Shaping a minibinder against a zinc ribbon protein

The target, a putative zinc ribbon domain-containing protein from Bacillota (possibly one domain of it): MPHKNCQSCGMPLVSREGHQGGTEVDGTRSTSYCKICYQNGKFTAPDMTLEQMREIVKQKLGEFGIPKFLRGLFTRNLHKLDRWTK

The starting binder, with 64 residues and four helices: QSFAELVEKFFKKLIKKKGKKLDENIAEAMEEIAEEYKEHPEEFKEVETEENKKELKKLIKELD

Predicted starting complex, target first:
């Protein structure tokens, strides 16, 4: 089953602009990871920690206009995503 | 009236206000959170403080 959300950053893989999946080595569209997180079969920031990812997502939400007390709602379950589990 | 309804209202107003600068991925994520809130409200109780409710109402008015 394809994922609805990027298994790295948690953002949706499908939006009104189409499928936002990254690329595998063979050029096909990833069904697990978005184009920002994943290109050519590899994570774009392979050494990033889970906490660094949480902070980056929170920063982008703040730039969008989301107040601090709501930002955690978008990042609290990142630890469950495939990238951050074994 | 409920905190969940205020969050959904705030998200809808914020998305509408963005217009040309809308990041569609973030907008979709906001809609997903609002839906999760309706389906699993117990998981969102920690943010349902009176201080946060007052701030949310203020932000909604500022988007009018």
């Amino acid at each position: 089953m394809p994922h609805k959300n990027c298994q790295s950053c948690g953002m949706p893989l499908v939006s009104r602009e189409g499928h936002q999946g990254g690329t595998e080595v063979d050029g096909t569209r990833s069904t697990s990871y978005c184009k920002i997180c994943y290109q050519n079969g590899k994570f774009t920031a392979p050494d990033m920690t889970l906490e660094q990812m949480r902070e980056i997502v929170k920063q982008k939400l703040g730039e969008f206009g989301i107040p601090k007390f709501l930002r955690g709602l978008f990042t609290r379950n990142l630890h469950k995503l495939d990238r951050w589990t074994k | 009236q409920s905190f969940a309804e205020l969050v959904e209202k705030f998200f809808k107003k914020l998305i509408k206000k963005k217009g040309k600068k809308l990041d569609e991925n973030i907008a979709e994520a906001m809609e997903e959170i609002a839906e999760e809130y309706k389906e699993h409200p117990e998981e969102f109780k920690e943010v349902e403080t009176e201080e946060n409710k007052k701030e949310l109402k203020k932000l909604i008015k500022e988007l009018d």

The site centers on a hydrophobic stretch of the target: helical F64, F69, L70, L73 and F74, and loop residues I66 and P67. Target P12, R16, E17 and R76 also meet the binder. All structures are computed rather than measured, and so are the outcomes, which reflect a model's score for the interface. Each mutant is made from the best design so far, the incumbent, and compared with it.

1. With F11→L, L14→A and E32→V, computed binding goes down sharply. In helix 1, F11 touches target I66, L70 and F74, but leucine reaches only F74. L14 lies against target F64 and G65, while alanine merely grazes F64. In helix 2, valine gives up E32's hydrogen bond to target N5 and its contact with P12. Thinner hydrophobic packing is a likely cause, though the swaps cannot be separated.

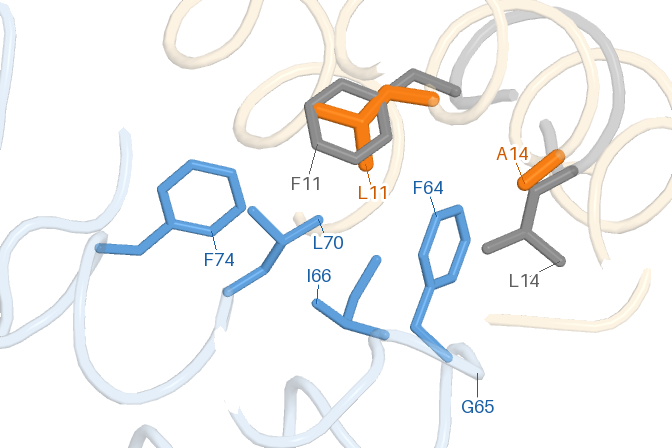
F11→L and L14→A beside target F64, I66, L70 and F74, with old side chains gray, new ones orange and target residues blue. Each close-up shows one of several predicted models, with close polar atoms joined by dashes; a bond that most other predictions lack is treated as absent in the text.

2. E32→Y alone is inferior by the score. Tyrosine keeps neither the hydrogen bond to target N5 nor the packing on target P12, and binder A29 also leaves P12. A large ring seems a poor fit here.

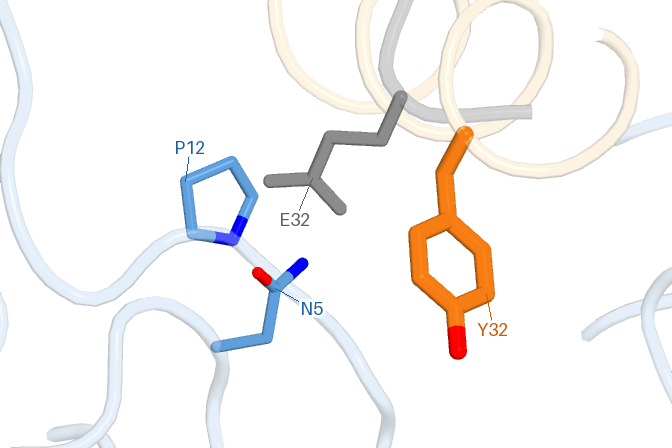
E32→Y with target N5 and P12.

3. F10→A, E55→P and L59→M are predicted to be very harmful together. Alanine removes the helix 1 ring that covers target P67 and L70. In helix 4, methionine retains L59's contact with target P67, and position 55 shifts from target F69 to P67. The missing ring could be responsible, as could a proline straining the helix.

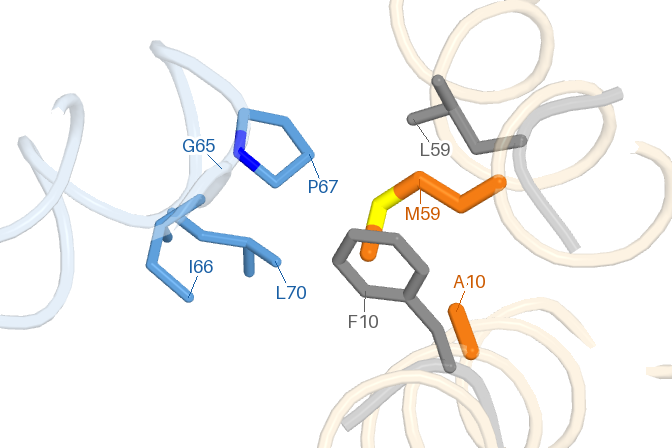
F10→A and L59→M near target I66, P67 and L70.

4. The mutant carrying F10→Y, K18→Y and I33→A is inferior by the score. Y10 trades packing on target P67 and L70 for a hydrogen bond to the G65 backbone. Y18, in helix 1, still touches target F64 but lacks lysine's hydrogen bond to its backbone. A33, in helix 2, keeps target F74 and loses L73. The new polar contact apparently does not repay these losses.

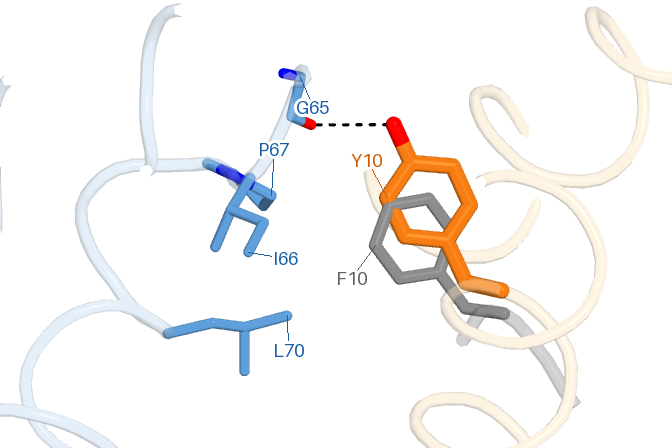
F10→Y near target G65, P67 and L70.

5. A29→Q sends computed binding down. This helix 2 alanine fits against target P12 and F74, whereas glutamine touches only F74. Binder L14 and K18 also lose interactions around target F64, suggesting that the longer, polar side chain shifts the binder's seating.

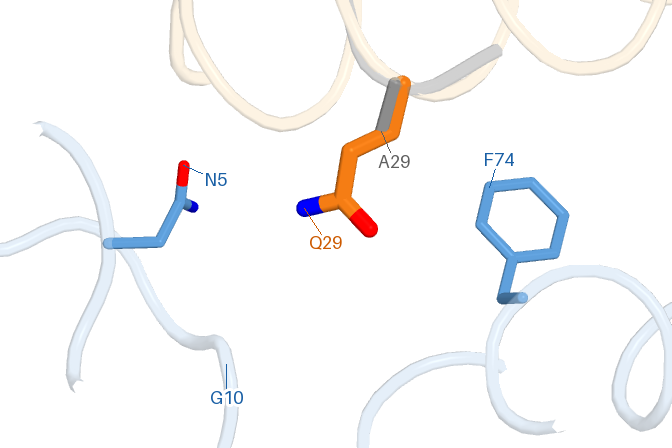
A29→Q near target N5, G10 and F74, with the old binder laid onto the new pose.

6. E24→K, I33→A and N52→D are together predicted to be harmful. At the start of helix 2, lysine removes a like-charge pairing with target E17 but also the salt bridge to R16. A33 again falls short of target L73, while D52 in helix 4 keeps asparagine's contact with target F69. The shortened side chain at 33 is a suspect shared with mutant 4.

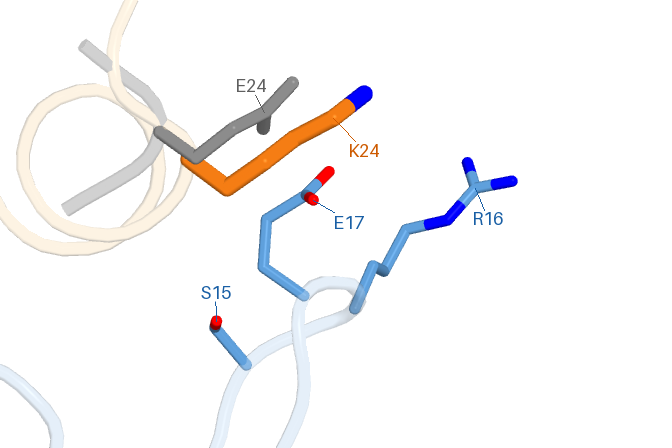
E24→K beside target S15, R16 and E17.

7. A29→D, M30→R and E32→F give a mutant that is far inferior by the score. The model cannot place it reliably, so its contacts are unknown. In the incumbent, M30 of helix 2 lies against target F64, I66 and F74, with A29 alongside. Putting two charges against that nonpolar surface is probably costly.

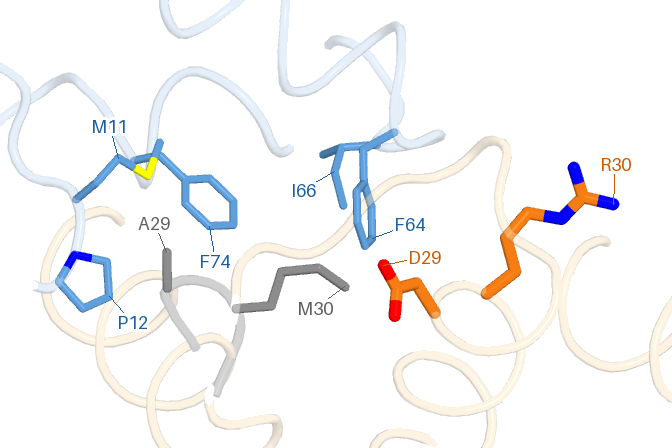
A29→D and M30→R laid onto the earlier design's pose, near target P12, F64, I66 and F74.

8. E28→T leaves computed binding about level. Threonine preserves this helix 2 position's packing on target P12, so glutamate's charge and length appear dispensable here. The incumbent keeps E28.

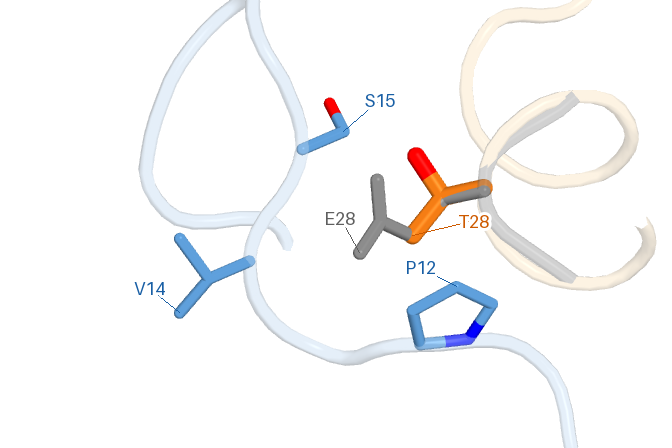
E28→T beside target P12, V14 and S15.

9. K18→Y, now alone, is predicted to be harmful. The ring touches target F64, but the hydrogen bond to its backbone goes, and binder L14 loses target F64 and G65. Tyrosine may be too bulky or rigid for this spot.

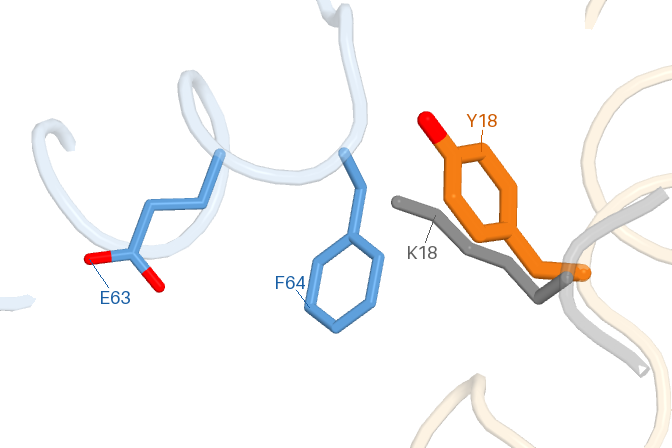
K18→Y beside target E63 and F64.

10. With K18→L, E24→P and E46→D, computed binding goes up, and this mutant becomes the incumbent. Leucine offers target F64 a nonpolar partner. P24 touches target E17 without charge repulsion, though it forfeits the R16 salt bridge; proline often suits a helix's first turn. In helix 3, D46 forms a salt bridge to target R76, where glutamate had no stable partner. No swap can be credited individually. K18's hydrogen bond and L14's contacts vanish here too, so their loss alone is unlikely to explain mutant 9.

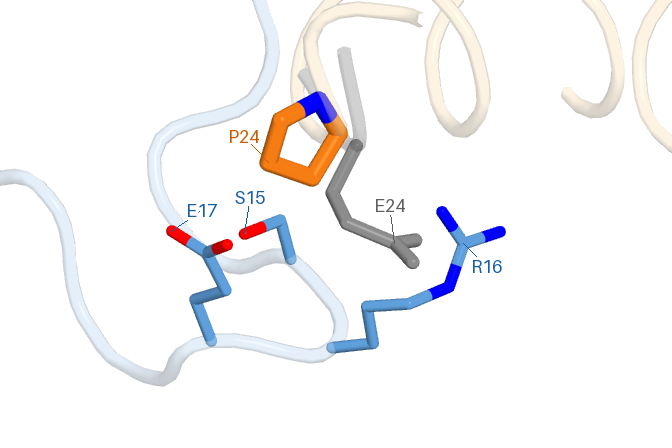
E24→P beside target S15, R16 and E17.

11. L18→Y is inferior by the score. Both side chains touch target F64, while binder D23 exchanges its F64 contact for a salt bridge to target K60. The contacts give no clear reason, but tyrosine has now trailed both lysine and leucine, consistent with a poor fit for a ring.

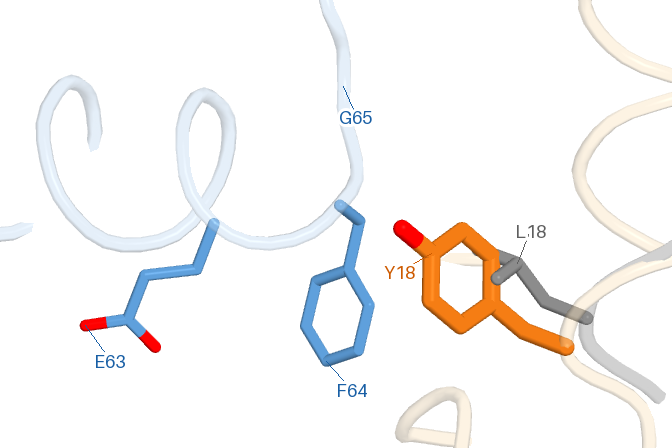
L18→Y near target E63, F64 and G65.

12. E43→Q is predicted to be harmless, without displacing the incumbent. This helix 3 residue hydrogen-bonds to target R76 through its own backbone, which works with or without a charged side chain.

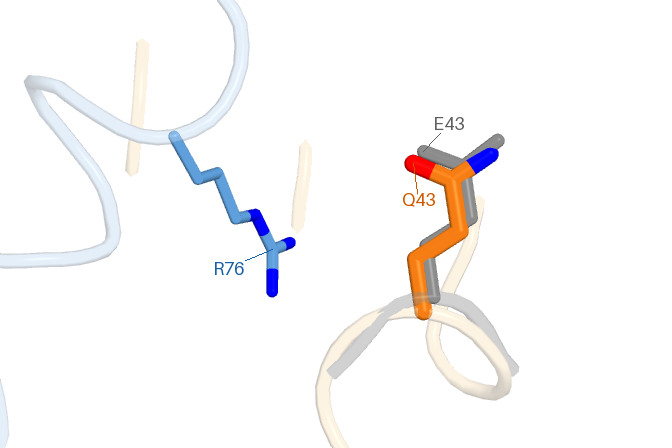
E43→Q with target R76.

13. F11→Y, L22→M and N52→W bring computed binding far down. Y11 loses the packing on target L70 and F74, perhaps because its hydroxyl is awkward against that nonpolar surface. In the loop after helix 1, M22 only brushes target F64, which leucine covers, and binder L18 loses F64 too. W52 stays on target F69. Blame cannot be assigned to one swap.

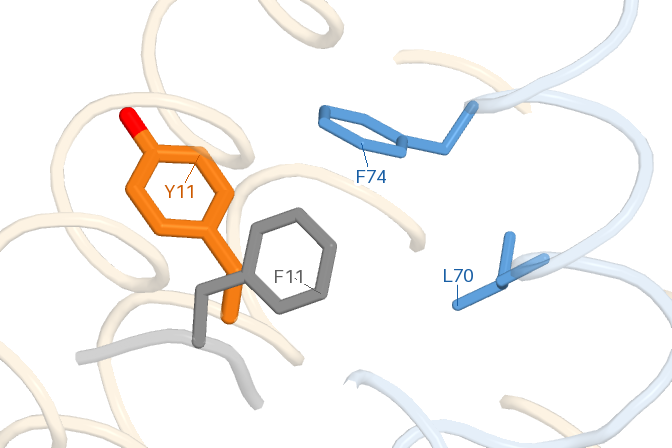
F11→Y with target L70 and F74.

14. P24→A, N25→F and E43→L make a mutant far inferior by the score. A24 loses target E17 and only skims R16. Next to it in helix 2, F25 packs on target M11, which asparagine only grazes. L43 lacks the backbone hydrogen bond to target R76. The losses at 24 and 43 may outweigh the new packing, or the ring itself may fit badly.

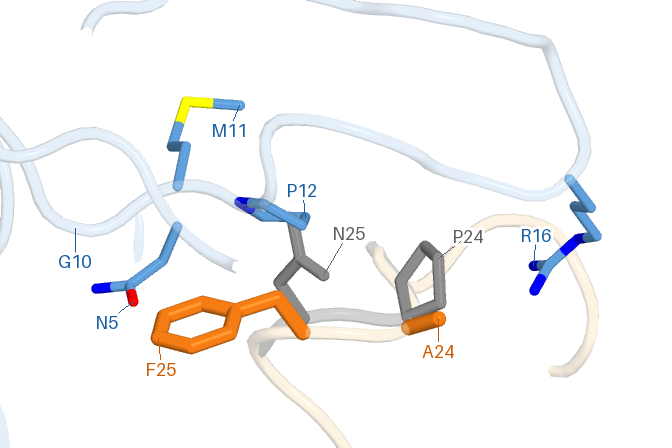
N25→F and P24→A near target M11, P12 and R16, with the old binder laid onto the new pose.

15. E55→F leaves computed binding essentially unchanged, and the incumbent stands. Phenylalanine keeps target F69 and adds P67, but extra hydrophobic contact from this part of helix 4 brings no evident gain.

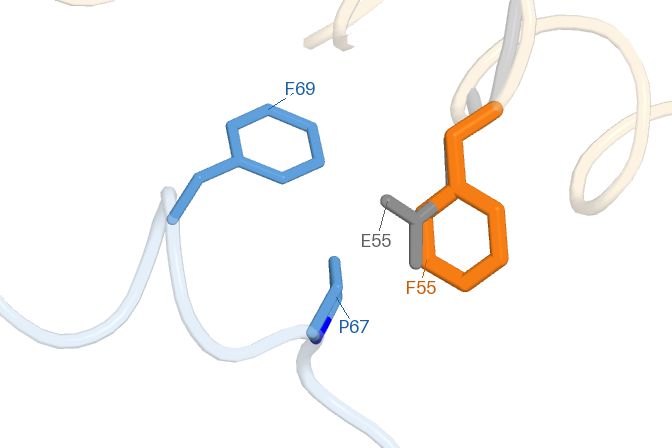
E55→F with target P67 and F69.

16. F3→M, E32→N and K53→Y are together predicted to be helpful, and all are carried forward. In helix 1, M3 gives up F3's contact with target F69. N32 loses the hydrogen bond to target N5 and only brushes P12. Position 53, in helix 4, has no lasting target contact either way. The contacts do not explain the gain, but the N5 bond looks dispensable, so mutant 2 may have suffered more from tyrosine itself.

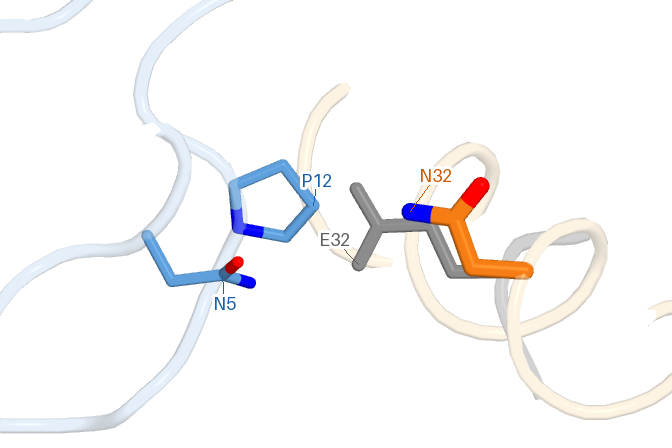
E32→N with target N5 and P12.

17. N25→M is superior by the score and becomes the incumbent. Asparagine only skims target M11, P12 and S15, whereas methionine packs against target M11, Q20, C34 and I36. Its long, flexible, nonpolar side chain seems to fill a recess that the phenylalanine of mutant 14 reached only at M11. Here the gain belongs to a single swap.

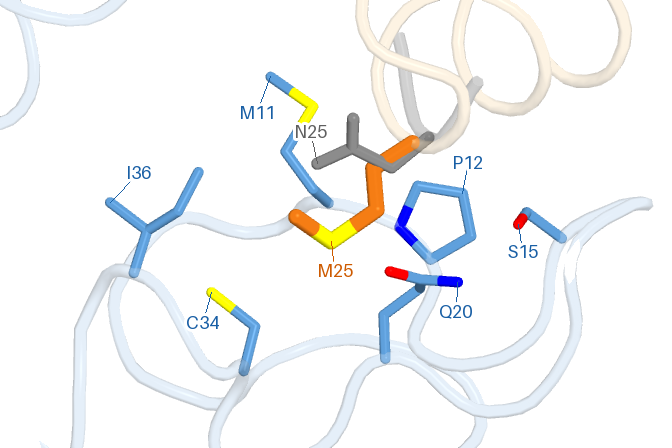
N25→M among target M11, Q20, C34 and I36.

18. With F11→M, I26→R and E28→D, computed binding goes down. M11 of the binder keeps target F74 but exchanges L70 for I66. In helix 2, R26 keeps target F64 but trades target M11 for K60, a like-charged neighbor. D28 leaves target P12 and gains a salt bridge and a backbone hydrogen bond with R16. The polar gains apparently fail to offset the altered packing.

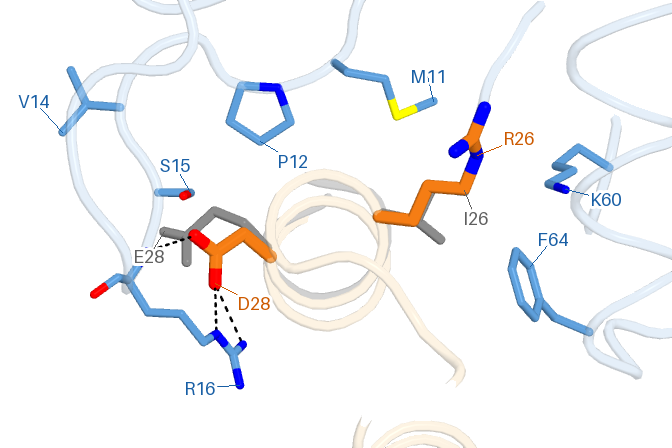
E28→D and I26→R near target M11, P12, R16, K60 and F64.

19. L22→V, E28→L and L59→I are predicted to be very harmful together. V22 still touches target F64, and I59 still touches target P67. L28 keeps target P12 but loses S15, and binder I26 loses target M11. Such modest changes do not readily explain so large a drop.

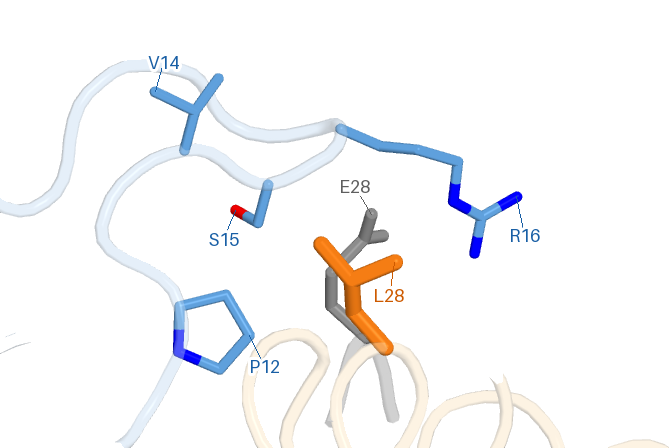
E28→L near target P12, S15 and R16.

The best design overall is mutant 17, which carries F3→M, K18→L, E24→P, N25→M, E32→N, E46→D and K53→Y. It is far superior to the start by the score, and its interface is predicted with confidence, although the D46 salt bridge is not a steady part of it.

The final sequence: QSMAELVEKFFKKLIKKLGKKLDPMIAEAMENIAEEYKEHPEEFKDVETEENYKELKKLIKELD

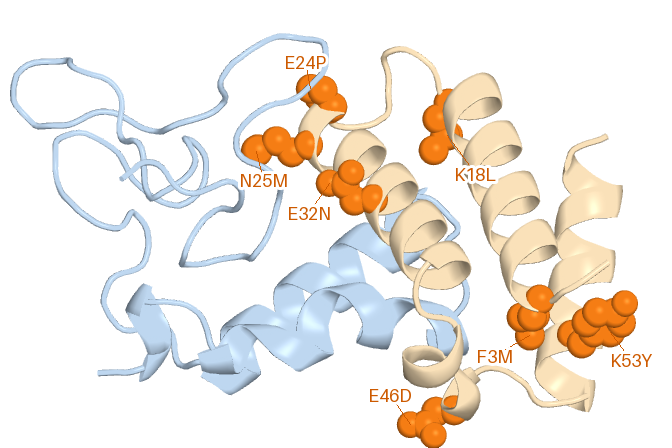
The final complex, with the target pale blue, the binder pale orange and side chains that differ from the start as orange spheres.

The predictions favor a binder that covers this target with closely fitted nonpolar side chains. Binder F10 and F11 lie over target P67, L70 and F74, and binder M30 and I33 over target I66, L73 and F74. Binder L18, L22 and I26 surround target F64. Much of this evidence comes from combined swaps. Single swaps give the firmest guidance: methionine over asparagine at 25 to reach target M11, Q20, C34 and I36, small alanine over glutamine at 29, and leucine over tyrosine at 18.

At the margins, the predictions accept proline at 24, asparagine at 32, threonine at 28, glutamine at 43 and phenylalanine at 55. They argue against tyrosine at 18 or 32 and, less directly, against shrinking the central hydrophobic side chains or giving them hydroxyls or charges. An added hydrogen bond or salt bridge is not expected to make up for lost packing.